A binder at this site on an Acidobacteriota lactonase family protein has to satisfy two kinds of chemistry on a surface made mostly of loops. Glycine, serine and threonine mingle with nonpolar proline, leucine and methionine, while arginines and a lysine add a positively charged region.

The target sequence is: MMMREYKPTRRAVLQGIAGAAICAAPMTRAFAAIGDGITFELDREGGWIHSVVRGQRRHSEKADLPSAMVYSSDHQILHVTHGYTSYLGLPAGAISSYRVEPSGRLQRLTTQGLSLTAMSPHHIAVSPDGRSLAVAAAGGRVLNMLSVTEENAAGEVIAVHRKLRGSIPQEFFFDRDGALCVDSHRYAMLEGRLARIGG

The starting design is a 78-residue minibinder: MTKKEKEELEEYKEKVRLFMKELKEISKESGETYEEVEEELEEFFKYWYKMYKDDVPLSKEEMKKIFLEIFYEVFSEE

All structures here are modelled, and every binding outcome is a prediction computed from them, not a measurement. The binder meets the target through its first two helices and the loop between them. Each variant is compared with the current lead, initially the starting design.

Phe44Ile, in helix 2, is predicted to weaken binding greatly. The phenylalanine lies against target Gly140, where a flat ring can closely approach the backbone. Branched isoleucine may fit that surface poorly, but the variant has no reliable pose in which to check this.

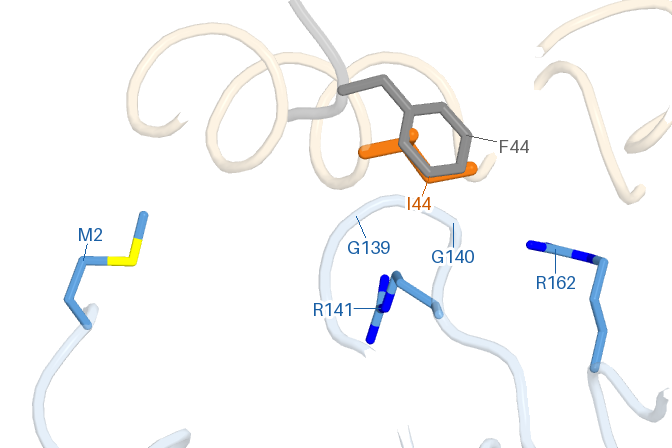
Phe44Ile, with the old side chain gray, the new one orange and target residues blue, including Gly139, Gly140 and Arg141. Only one of the repeated predictions is pictured each time, with dashes for its possible hydrogen bonds; a bond that most other predictions lack is treated as absent in the text.

With Leu18Lys, in helix 1, predicted affinity falls sharply. The leucine rests on target Pro91, and lysine would bring a charge to this nonpolar contact. That is a plausible cause, though this variant also cannot be placed with confidence.

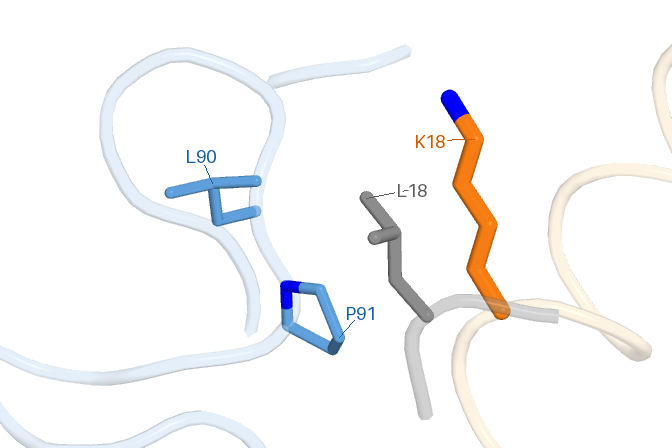
Leu18Lys beside target Leu90 and Pro91.

Met51Gly, in helix 2, is expected to enhance affinity, and the variant becomes the current lead. Side-chain packing against target Thr85 gives way to a hydrogen bond from the binder's backbone to the same residue. Binder Tyr47 and Tyr52 gain contacts with target Thr85 and Ser86, respectively, and binder Glu36 replaces Glu32 in a salt bridge to target Lys163. Binder Lys15 loses its hydrogen bond to target Ser86, and binder Phe19 leaves target Gly140. Removing the side chain probably lets the helix settle closer to the loop.

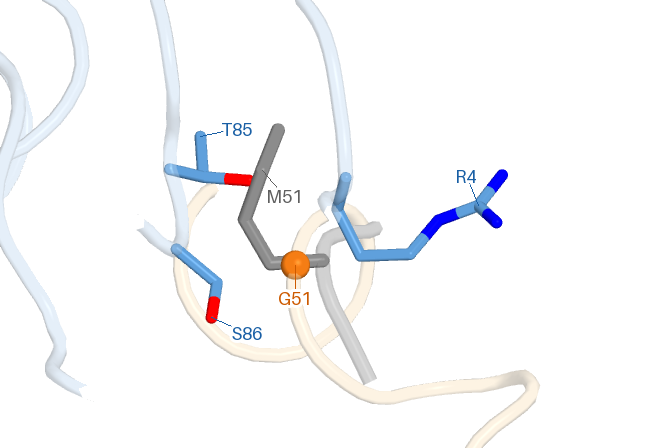
Met51Gly near target Thr85 and Ser86, with the old binder laid onto the new pose.

Gly51Ser, at the same position, makes the modelled interaction weaker. Serine hydrogen-bonds to target Thr85 and touches target Ser86, but neighbouring binder Tyr52 loses its own contact with that serine. Even a small side chain may obstruct the close approach, so glycine stays.

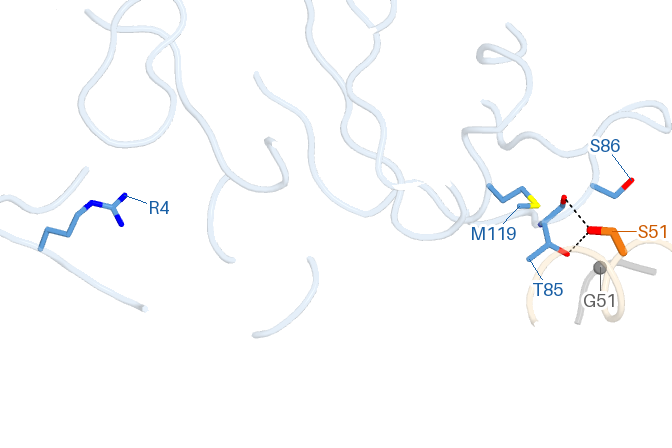
Gly51Ser with target Thr85, Ser86 and Met119.

Glu43Asp, in helix 2, leaves predicted affinity about the same. Neither acid makes a lasting contact with the target, which presumably makes the shortening harmless. The mutation is not carried forward.

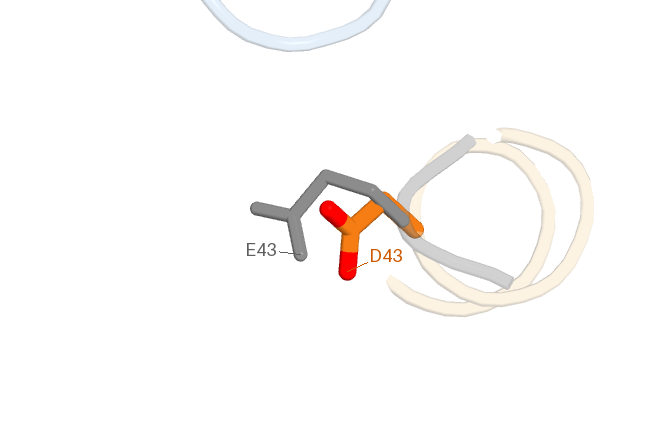
Glu43Asp, with no target residue close enough to draw.

After Lys50Gln, also in helix 2, the modelled interaction is essentially unchanged. Both side chains only graze target Thr85, so the charge here seems to matter little. The current lead keeps lysine.

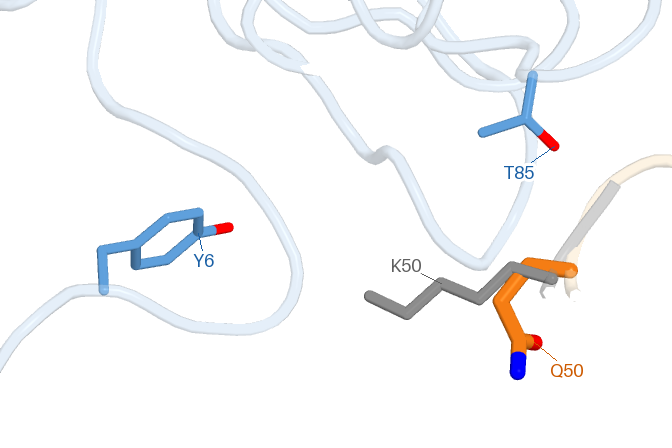
Lys50Gln with target Tyr6 and Thr85.

Glu36Asp, early in helix 2, is expected to have little effect on affinity and is not adopted. Glutamate forms a salt bridge with target Lys163, which the shorter aspartate scarcely reaches. The bridge apparently adds little, as is common when water competes for both charges.

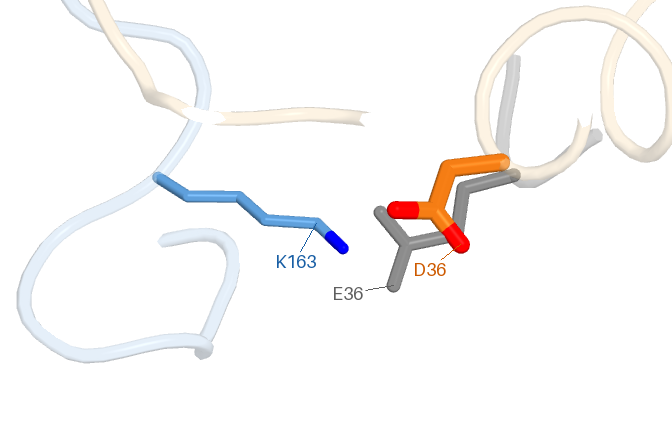
Glu36Asp with target Lys163.

Glu40Trp, a turn further along, is predicted to weaken binding severely. The glutamate pairs with target Arg141 and Arg162. Tryptophan lies against both and against target Gly140, but cannot offset their charge. Elsewhere, binder Tyr47 loses target Thr85 and Ser120, and the contact with target Met119 passes from binder Phe19 to Phe44. Lost salt bridges and added bulk probably both contribute.

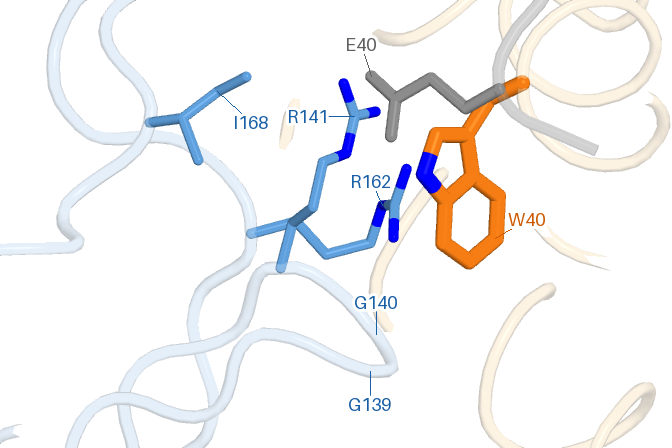
Glu40Trp among target Gly140, Arg141 and Arg162.

Predicted affinity holds about steady with Glu29Arg, in helix 1. A salt bridge to target Arg193 becomes a close approach of like charges, while the new arginine hydrogen-bonds to the backbone of target Val160. These effects may cancel, or the position may contribute little. The current lead retains glutamate.

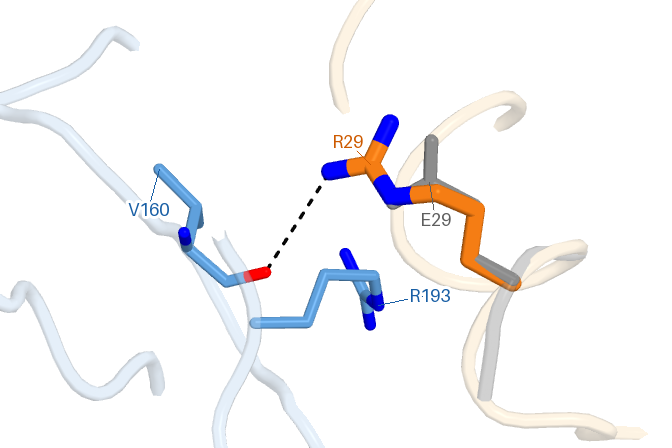
Glu29Arg with target Val160 and Arg193.

Tyr52Thr, in helix 2, is expected to reduce affinity. Tyrosine covers target Ser86 and Pro91 and hydrogen-bonds to the backbone of target Gly89. Threonine keeps no stable contact, most likely because it is too short to reach this loop.

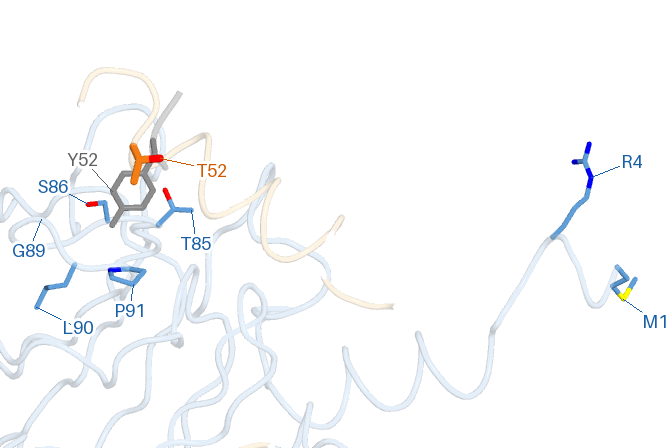
Tyr52Thr with target Ser86, Gly89, Leu90 and Pro91.

The modelled interaction gets much weaker with Glu22Leu, in helix 1. Glutamate lies along target Leu116 and Thr117, whereas leucine touches only the former. A longer side chain with a polar tip may suit the threonine better, but the contacts do not fully explain so large an effect.

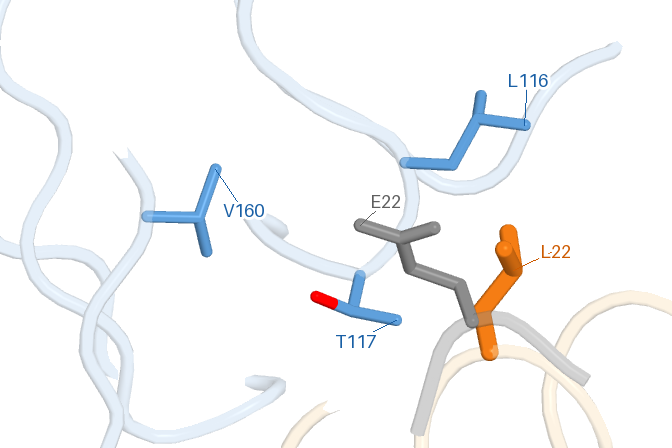
Glu22Leu with target Leu116, Thr117 and Val160.

With Tyr52Phe, predicted affinity rises, and the mutation joins Gly51 in the current lead. Removing the hydroxyl costs the hydrogen bond to target Gly89, but the ring now spreads across target Ser86, Gly89, Leu90 and Pro91. Binder Leu23 loses contact with target Arg162 in this model. Taken with the threonine variant, this suggests that the loop rewards ring packing more than the hydrogen bond.

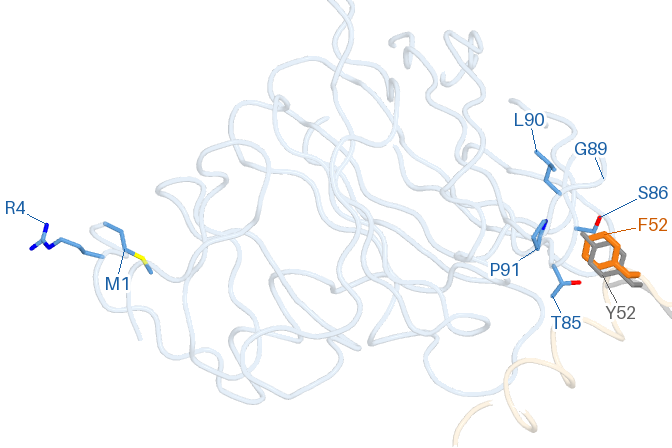
Tyr52Phe with target Ser86, Gly89, Leu90 and Pro91.

Trp48Phe, one turn earlier in helix 2, is predicted to strengthen binding and is carried forward too. The tryptophan, which started against target Met119, by now sits on target Pro91, as does its replacement. The smaller ring may fit more easily, though the unchanged contacts leave the gain unexplained.

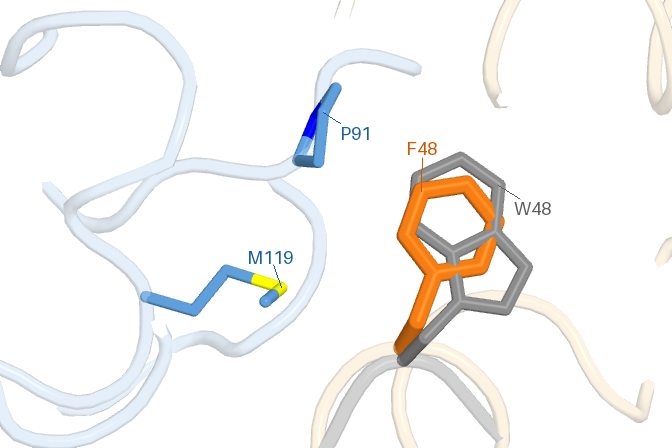
Trp48Phe with target Pro91 and Met119.

Predicted affinity falls with Phe19Asn, in helix 1. The ring spans target Pro91, Thr117 and Met119, while asparagine reaches only the proline. Binder Phe44 picks up the other two contacts, apparently without making up for the lost nonpolar surface.

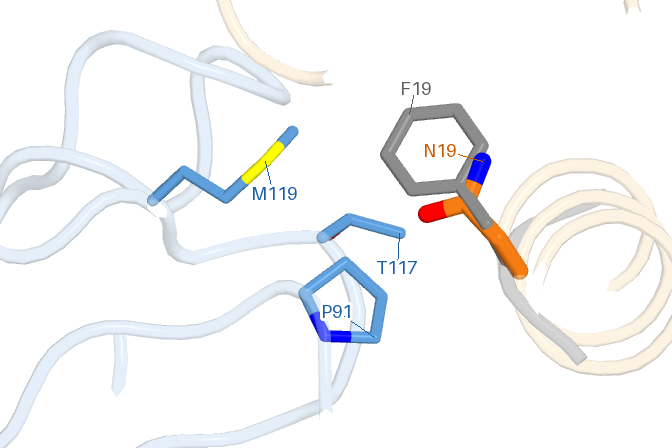
Phe19Asn with target Pro91, Thr117 and Met119.

Lys15Gln, also in helix 1, is expected to reduce affinity greatly. In the current lead, the lysine touches target Gly89 and hydrogen-bonds to its backbone. Glutamine instead makes those contacts with target Gly140, in a shifted pose. Binder Ser30 loses its hydrogen bond to target Arg162, binder Glu32 its packing on that arginine, and binder Glu36 its bridge to target Lys163. The lysine's reach or charge may help hold the binder in register.

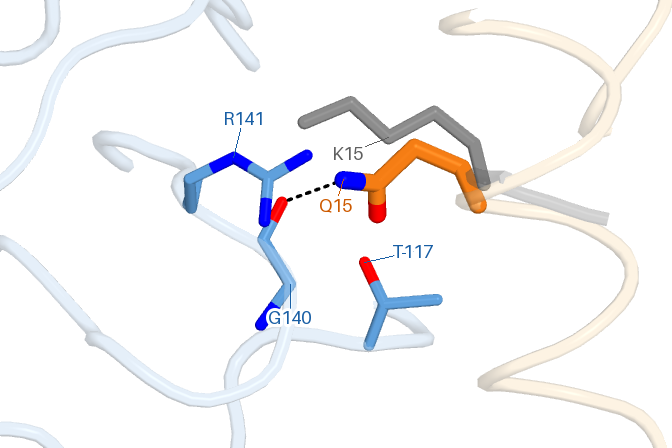
Lys15Gln near target Thr117, Gly140 and Arg141, with the old binder laid onto the new pose.

Phe48His, in helix 2, makes the modelled interaction far weaker. The binder adopts a different pose, in which histidine leaves target Pro91, touches target Ile17 and Thr85, and hydrogen-bonds to that threonine. A small polar ring seems a poor substitute for phenylalanine against proline.

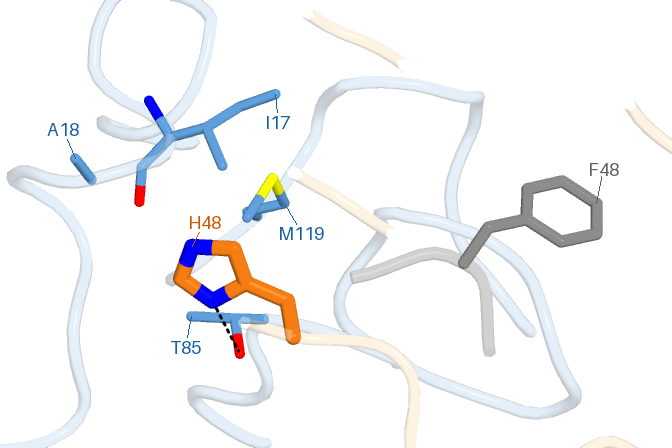
Phe48His near target Ile17, Thr85 and Met119, with the old binder laid onto the new pose.

The best design overall combines Trp48Phe, Met51Gly and Tyr52Phe. It has a confidently modelled interface and is predicted to bind far more strongly than the starting design.

Its sequence is: MTKKEKEELEEYKEKVRLFMKELKEISKESGETYEEVEEELEEFFKYFYKGFKDDVPLSKEEMKKIFLEIFYEVFSEE

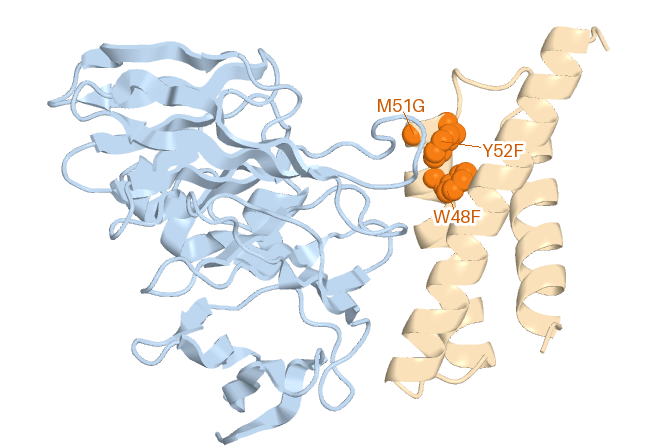
The whole final complex, with the target pale blue, the binder pale orange and side chains that differ from the start as orange spheres.

The predictions favor a binder that lays nonpolar rings closely against the target's loops. Binder Phe19, Phe48 and Phe52 gather around target Pro91, and binder Phe44 covers target Gly140. Glycine suits binder position 51, where the backbone bonds to target Thr85. Binder Tyr47 also makes broad contact, though no variant tests it. Among charged binder residues, the models favor Glu40 paired with target Arg141 and Arg162, Lys15 at target Gly89, and Glu22 along target Leu116 and Thr117. Binder positions 29, 36, 43 and 50 tolerate the mutations tried.

The predictions argue against trading the binder's rings at 19, 44 and 52 for small or branched side chains, and they prefer phenylalanine to both tryptophan and histidine at 48. They also disfavor lysine at 18, glutamine at 15, a side chain even as small as serine at 51, and hydrophobic replacements for the glutamates at 22 and 40.